Shaping a minibinder against a tail collar domain

The target was a tail collar domain from Rivihabitans pingtungensis, possibly one part of a larger protein. The binder was a 63-residue miniprotein that met it with two helices. No experimental measurements went into this work: every structure and every effect on binding was a computational prediction.

The target sequence: MEAFIGTIMPWAGNYVPQGWLACDGATYSFMQQSQFQALYAVIGNTYGGSSAAQTFAVPDLRGRVPMGAGNALRPGTVTTLSVGAGTTQLPALAVNYIICYNGLFPMRDD

The starting binder: QSEAERERKRALREPILIILNAIRMFEEAMKRVPEGSRRWRHLKQMRRKAYANLAEVRRELAQ

Structure prediction before any mutation:
Amino acid sequence: MEAFIGTIMPWAGNYVPQGWLACDGATYSFMQQSQFQALYAVIGNTYGGSSAAQTFAVPDLRGRVPMGAGNALRPGTVTTLSVGAGTTQLPALAVNYIICYNGLFPMRDD
Amino acid sequence: QSEAERERKRALREPILIILNAIRMFEEAMKRVPEGSRRWRHLKQMRRKAYANLAEVRRELAQ
């Protein structure tokens, strides 16, 4: 299965695979770390950093549930979800999330 | 007017060049797959996002 740059997925492995970054909110310099330039082009500063400072950030999904974005809830927005009344508890399992910065283009196989 | 503002505007030119280069790479990759294929559509989506981000940096430069 091929992943394109900017793909986010859950990951259960012990190490982040080559070509991927942990979705831990880290900021990167795309001038000093040129391997991240394509990822910056795709996600911009949606999740942080500053183009003027020549930086960008990956999403921070630690302790968060990803949800669909749209006009009412734009990409990069951090919000809270109301579930039931009072102190409702939901069972959850923490997994790591990763984002692709060095994607496999469809041209791997001729 | 201010030196800081001139430095900010100079710094924004590099993101623009980087995004333009990524768009070129996506377009080159699109040439190597059938138009309308799943792979072609994914590359087109990445190019669309890159153009949107390019527009955002250009708006920032014009401020």
């Amino acid at each position: 299965m091929e992943a394109f740059i900017g793909t986010i997925m859950p990951w259960a492995g012990n190490y982040v695979p080559q070509g991927w970054l942990a979705c831990d909110g880290a900021t990167y310099s795309f001038m000093q770390q040129s391997q991240f330039q394509a990822l910056y082009a795709v996600i911009g500063n949606t999740y942080g950093g500053s183009s003027a400072a020549q930086t960008f950030a990956v999403p921070d999904l630690r302790g968060r549930v990803p949800m669909g974005a749209g006009n009412a809830l734009r990409p990069g927005t951090v919000t809270t979800l109301s579930v039931g009344a009072g102190t409702t508890q939901l069972p959850a399992l923490a997994v790591n999330y990763i984002i692709c910065y060095n994607g496999l283009f469809p041209m791997r196989d001729d | 007017q201010s030196e800081a503002e001139r430095e900010r505007k100079r710094a924004l030119r590099e993101p623009i060049l980087i995004i333009l280069n990524a768009i070129r790479m996506f377009e080159e990759a699109m040439k190597r797959v059938p138009e309308g294929s799943r792979r072609w559509r994914h590359l087109k989506q990445m190019r669309r996002k890159a153009y949107a981000n390019l527009a955002e940096v250009r708006r920032e430069l014009a401020q």

The site centred on a helical stretch of the target carrying Q37, A38, Y40, A41 and V42. To one side lay F30, M31, S51, A52 and Q54, and to the other lay E2, F4, I5, L104, F105 and P106. The binder's first helix ran across this surface, with P15 against the target's F30 and Y40, and F26 against its V42 and F105. The second helix brought H42, L43 and M46 up to the target's F4. Each variant was built on the best design so far, the template, and compared with it. All substitutions were in the binder.

The first variant was I18V+R38Y, and the modelled interface improved. In the first helix, V18 kept the contacts that isoleucine had made with the target's F30 and Q37, despite being one carbon smaller. In the second helix, R38 had made no lasting contact, whereas Y38 rested against the target's F4. The binder's P15 also reached the target's Q54. An aromatic ring beside an exposed phenylalanine was a plausible source of the gain, although the two substitutions were not separated. This variant became the template.

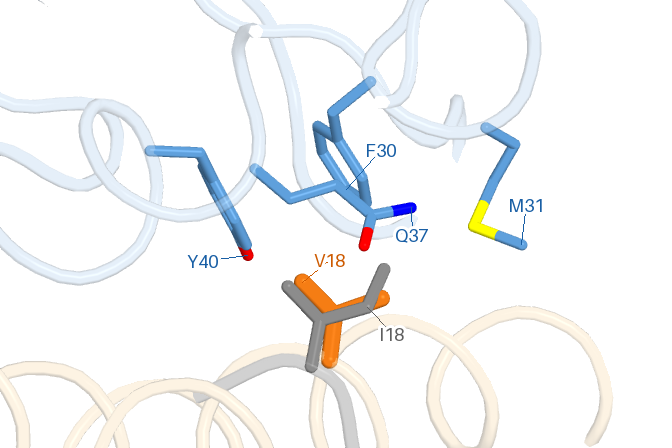
I18V beside the target's F30, M31, Q37 and Y40, with the old side chain in gray, the new one in orange and target residues in blue. Only one of the repeated predictions is pictured each time, with dashes for its possible hydrogen bonds; the text follows the consensus of the predictions, so the two can differ.

R32K+H42M came next and was predicted to stabilize the complex. R32, near the end of the first helix, had no steady partner in the template, and lysine only brushed the target's P106. At position 42, histidine and methionine both lay against the target's F4. Methionine is flexible and less polar, so it may have fitted the ring better, but the contacts changed too little to settle the cause. Both substitutions were carried forward.

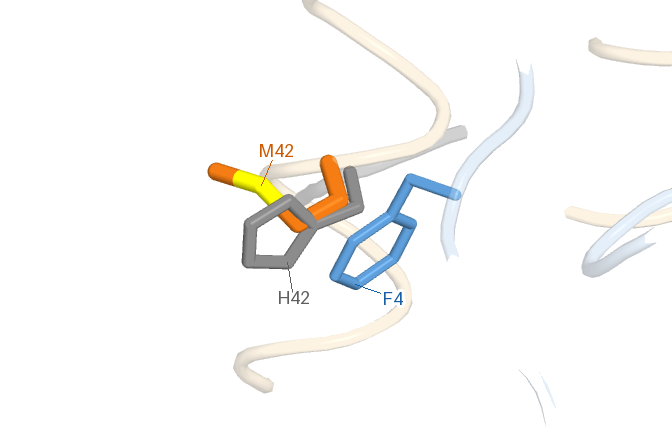
H42M next to the target's F4.

With L12S+M42L, the modelled interface deteriorated sharply. L12 had covered the target's S51 and A52, and the small, polar serine held neither. L42 still met the target's F4, as methionine had. Elsewhere the binder's V18 and L61 found new contacts, while its P15 lost the target's Q54. Losing the leucine's cover seemed the likelier cause, though a poorer fit of the branched side chain at 42 could have contributed. The template was kept.

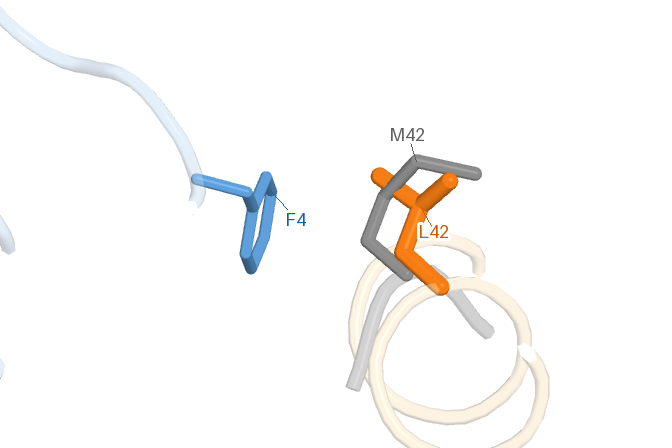
M42L next to the target's F4.

A11E+F26L was predicted to destabilize the complex strongly, and was dropped. A11 had made a backbone hydrogen bond with the target's Q54, whereas glutamate only grazed S51, A52 and Q54. F26 had spanned the target's V42 and F105, but leucine reached F105 alone. The binder's M46 also lost V42, and its R39 lost the salt bridge it made in the template with the target's E2. New contacts from the binder's E14, A22 and M25 evidently did not compensate for disturbances at both ends of the site.

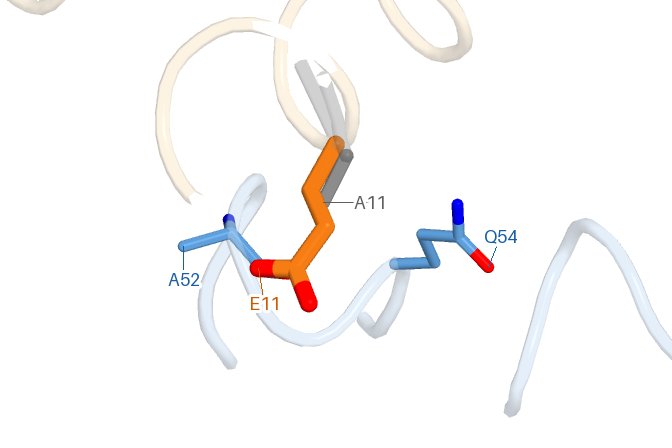
A11E with the target's A52 and Q54.

F26Q+V57A also brought a large deterioration in the modelled interface. Glutamine kept the target's F105 but let go of V42, placing a polar amide where a hydrophobic ring had been. V57 had only skimmed the target's Y40 and S51, and alanine made no steady contact. In the second helix, M46 lost the target's V42 while gaining F105, and A50 lost A41. This suggested that F26 helped to seat both helices, although the share due to V57A was unknown. Neither substitution was retained.

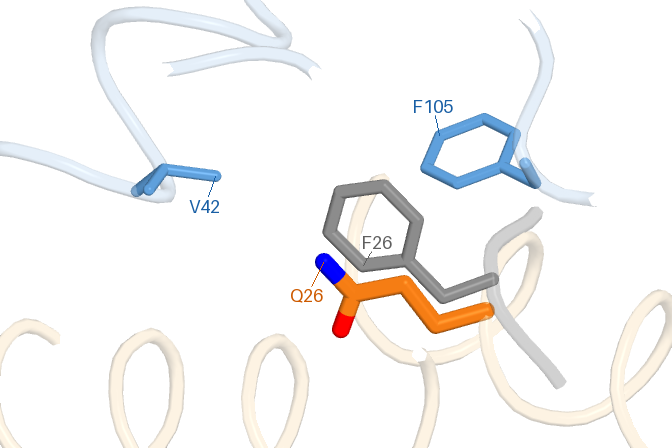
F26Q with the target's V42 and F105.

R39Q+L43K left the modelled interface essentially unchanged. R39 had paired with the target's E2 and leaned on L104, while glutamine made only glancing contact with E2, F4 and L104. K43 touched L104 as leucine had, presumably through the hydrocarbon part of its side chain. The salt bridge therefore looked dispensable, as exposed ones often are, because water competes for both charges. With no gain, the template stayed.

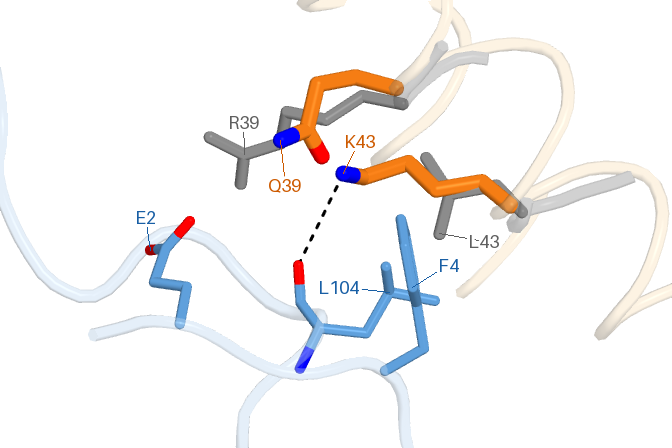
R39Q and L43K near the target's E2, F4 and L104.

For F26L+A50L, the prediction was a destabilized complex. L26 again held the target's F105 without V42. A50 had sat against the target's A41, and the larger leucine extended to V42 and F105 as well. The binder's M25 gained the target's P106, and its M46 exchanged I5 for F105. Leucine at 50 may have partly filled the space vacated by the ring at 26, but the rearranged core did not match the original, and the variant was set aside.

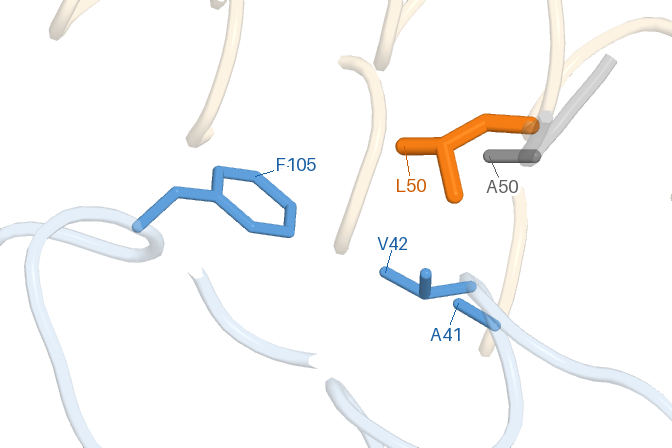
A50L with the target's A41, V42 and F105.

R39F+K49R made no appreciable difference to the predicted stability of the complex. Phenylalanine gave up the salt bridge to the target's E2 and the contact with L104, and settled against F4 instead. R49 lay on the target's V42 just as lysine had, one long basic side chain standing in for another. Position 39 again appeared tolerant, and the template remained as it was.

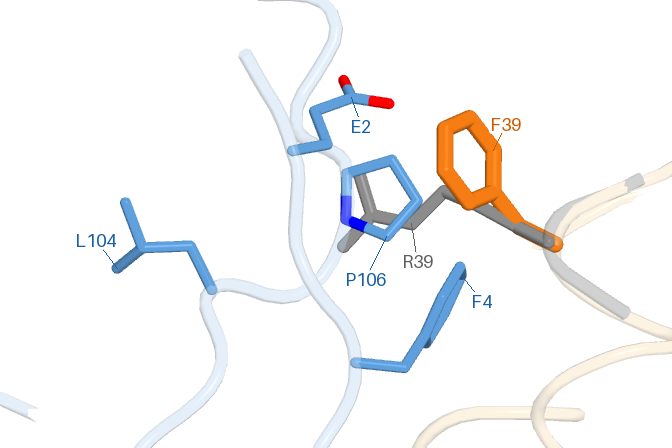
R39F among the target's E2, F4, L104 and P106.

Back in the first helix, P15G+V18I made the modelled interface deteriorate severely. P15 had nestled among the target's F30, Y40, S51 and Q54, and glycine kept only a faint touch on F30. I18 retained F30 and Q37 and added M31, while the binder's A11 and E14 gained contacts with Q54. Isoleucine had been present at the start, so suspicion fell mainly on glycine, which has no side chain to fill the hollow and tends to loosen a helix. The pair was discarded.

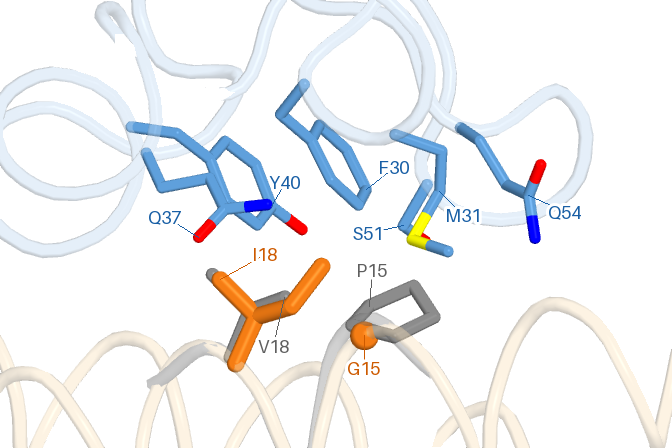
V18I and P15G with the target's F30, M31, Q37, Y40, S51 and Q54.

A11D+M42Y was predicted to be strongly destabilizing and was not kept. D11 preserved the backbone hydrogen bond with the target's Q54. Y42 kept F4, added L104 and formed a hydrogen bond to the backbone of I5. These contacts did not explain the result. An acid at 11 had now appeared in two poor variants, so burying a charge there may have been costly, but each time a second substitution clouded the reading.

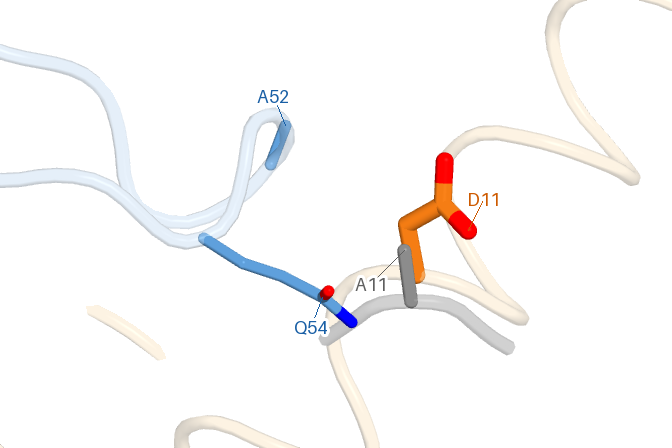
A11D with the target's A52 and Q54.

The modelled interface deteriorated with M25Y+Y38N. M25 had lain against the target's F105, while the stiffer tyrosine only brushed L104 and F105. Asparagine at 38 lost the contact that tyrosine had made with the target's F4. That agreed with the idea that a ring at 38 was useful, though both positions had weakened their contacts together. The template was unchanged.

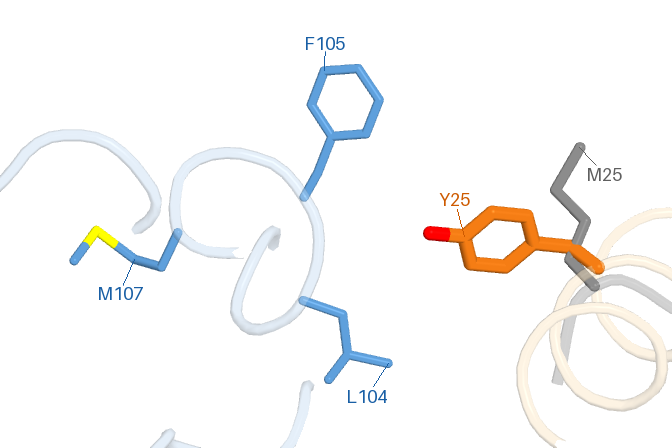
M25Y near the target's L104, F105 and M107.

P15T+M25R was predicted to stabilize the complex. Threonine kept proline's contacts with the target's F30 and Y40 and added a hydrogen bond to the backbone of S51. Its methyl group and hydroxyl seemed well suited to a hollow with both aromatic walls and an available backbone group. R25 only grazed the target's A38 and F105. The binder's A11 settled against Q54, and its E14 traded M31 for a hydrogen bond to Q54, while I19 lost A41. Those Q54 contacts had also appeared with P15G+V18I, so they were not sufficient in themselves. Threonine offered the more obvious explanation, though it was not tested alone, and this variant became the template.

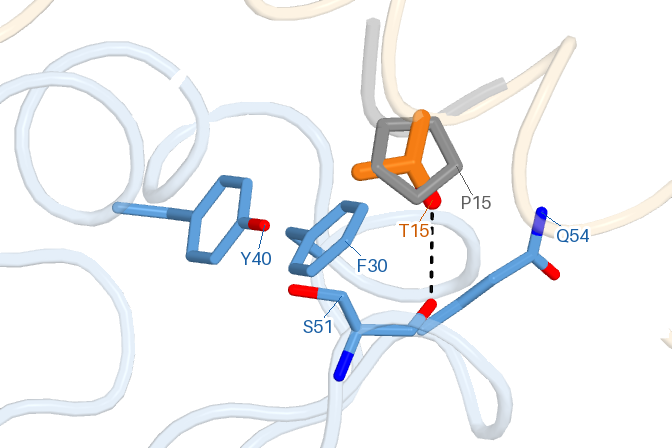
P15T with the target's F30, Y40, S51 and Q54.

V33T+V57L caused a steep deterioration of the modelled interface. V33, in the loop between the helices, had rested on the target's P106, and the similarly shaped but more polar threonine lost that contact. V57 now sat against the target's S51, whereas leucine only skimmed Y40 and S51. The binder's I19 regained A41, but A11 lost its hydrogen bond to Q54, L12 lost A52 and M46 lost F4. Such scattered losses suggested that the whole binder had shifted. Both valines were retained.

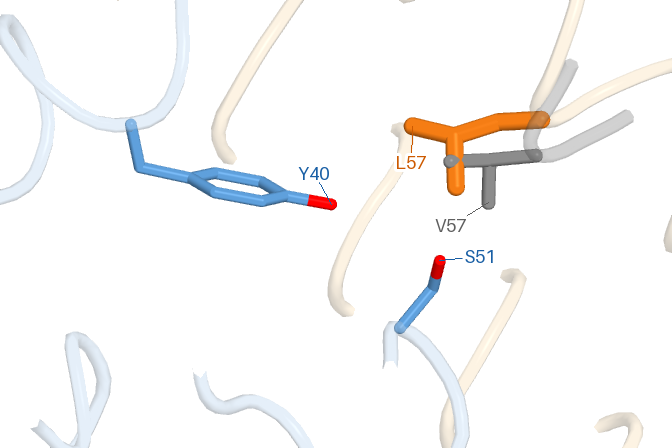
V57L near the target's Y40 and S51.

F26Y+A50G was predicted to destabilize the complex greatly. In the template, F26 met the target's V42 and F105, and A50 met A41. The variant could not be placed on the target with confidence, so no new contacts could be read. Tyrosine might have pushed a hydroxyl into a hydrophobic space, and glycine might have left a gap and weakened the second helix. It was not pursued.

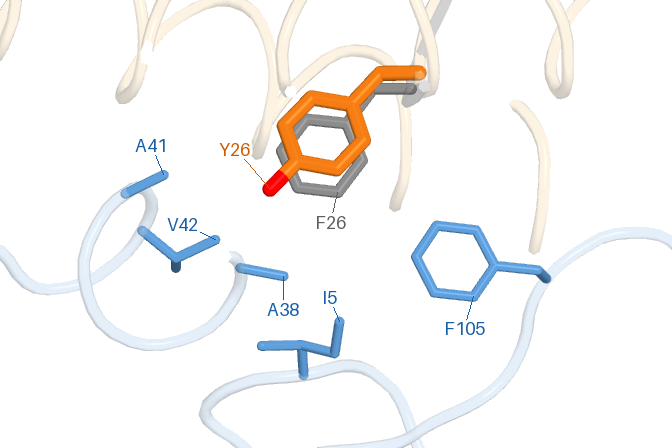
F26Y, with the variant laid onto the earlier design's pose, beside the target's I5, A38, A41, V42 and F105.

A22G+R25N led to a deterioration of the modelled interface and was passed over as well. A22 had lightly touched the target's A38 and A41, and glycine lost even that. R25 had grazed A38 and F105, while asparagine reached only F105. These were small losses, but both new residues favor a helix less than those they replaced, which may have mattered as much.

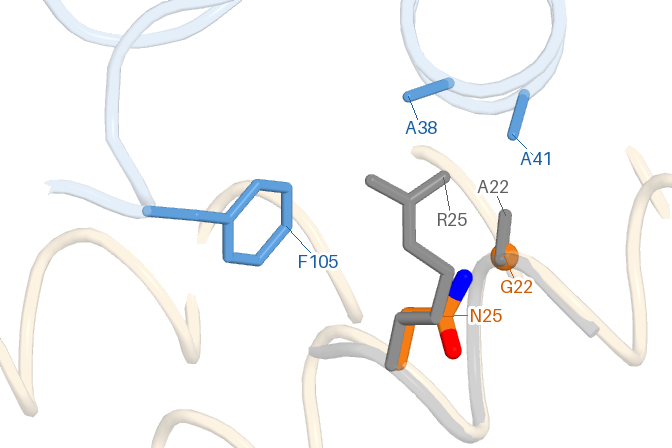
R25N and A22G near the target's A38, A41 and F105.

With L43G+A50L, the predicted destabilization was large. L43 lay against the target's F105 in this template, and glycine was left with hardly any contact. L50 touched only A41, as alanine had. The binder's A11 gained A52, but F26 lost the target's V42, M46 lost I5 and R39 lost its salt bridge. M46 had lost I5 with the earlier A50L too, hinting that leucine crowded the core, while glycine probably added a cavity. The template stood.

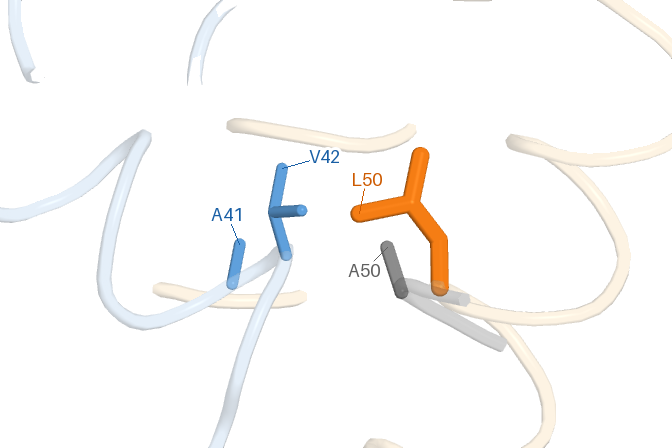
A50L with the target's A41 and V42.

A50D+E60P made the modelled interface deteriorate drastically, and it too was rejected. A50 had faced the target's A41, and E60 had just touched S51 and A52. No reliable binding arrangement emerged for the variant. Aspartate would have put a charge against a nonpolar surface, and proline could have disrupted the end of the second helix. Either might have been enough.

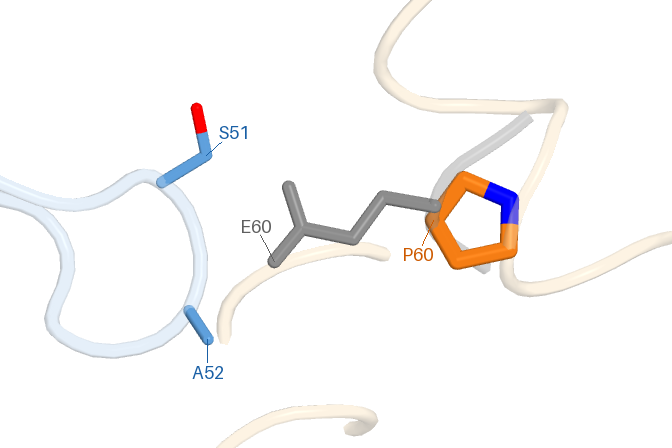
E60P, with the variant laid onto the earlier design's pose, near the target's S51 and A52.

The best design overall was therefore the template that emerged from P15T+M25R, carrying P15T+I18V+M25R+R32K+R38Y+H42M relative to the start. Its modelled interface was confidently placed and greatly improved over the original.

The final binder: QSEAERERKRALRETILVILNAIRRFEEAMKKVPEGSYRWRMLKQMRRKAYANLAEVRRELAQ

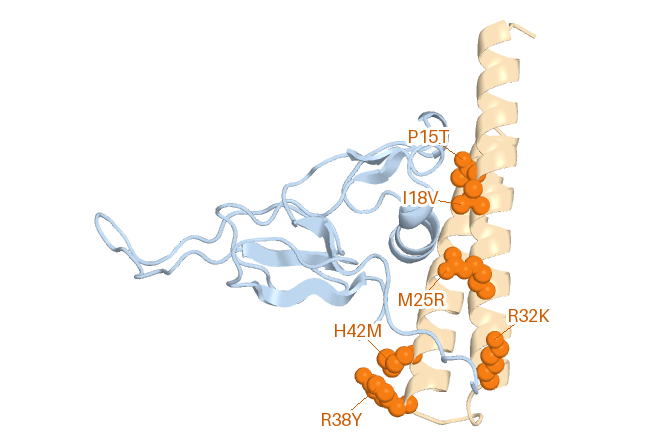
The whole final complex, with the target in pale blue, the binder in pale orange and the side chains that differ from the start as orange spheres.

Taken together, the predictions favored a hydrophobic centre with closely fitted edges, though all the evidence came from paired substitutions. At the centre, they favored phenylalanine at binder position 26, spanning the target's V42 and F105, and alanine at 50 against A41. Every variant that changed either fared worse. Alongside, the binder's M46 covered the target's F4, I5 and V42, and its N53 hydrogen-bonded to the backbone of Y40 and A41, although neither was varied. Around the target's F4, the favored binder residues were tyrosine at 38 and methionine at 42, with valine at 33 on the nearby P106.

At the other end, the predictions favored threonine at 15 for the target's F30, Y40 and the backbone of S51, with valine at 18 beside it. They also favored alanine at 11 by Q54, leucine at 12 over S51 and A52, and valine at 57 against S51. Binder positions 39 and 49 looked more forgiving, and 43 accepted a long side chain such as lysine. The changes to avoid, on these predictions, were glycine in the contacting helices, acids at 11 or 50, proline at 60, and extra bulk where alanine or valine already fitted.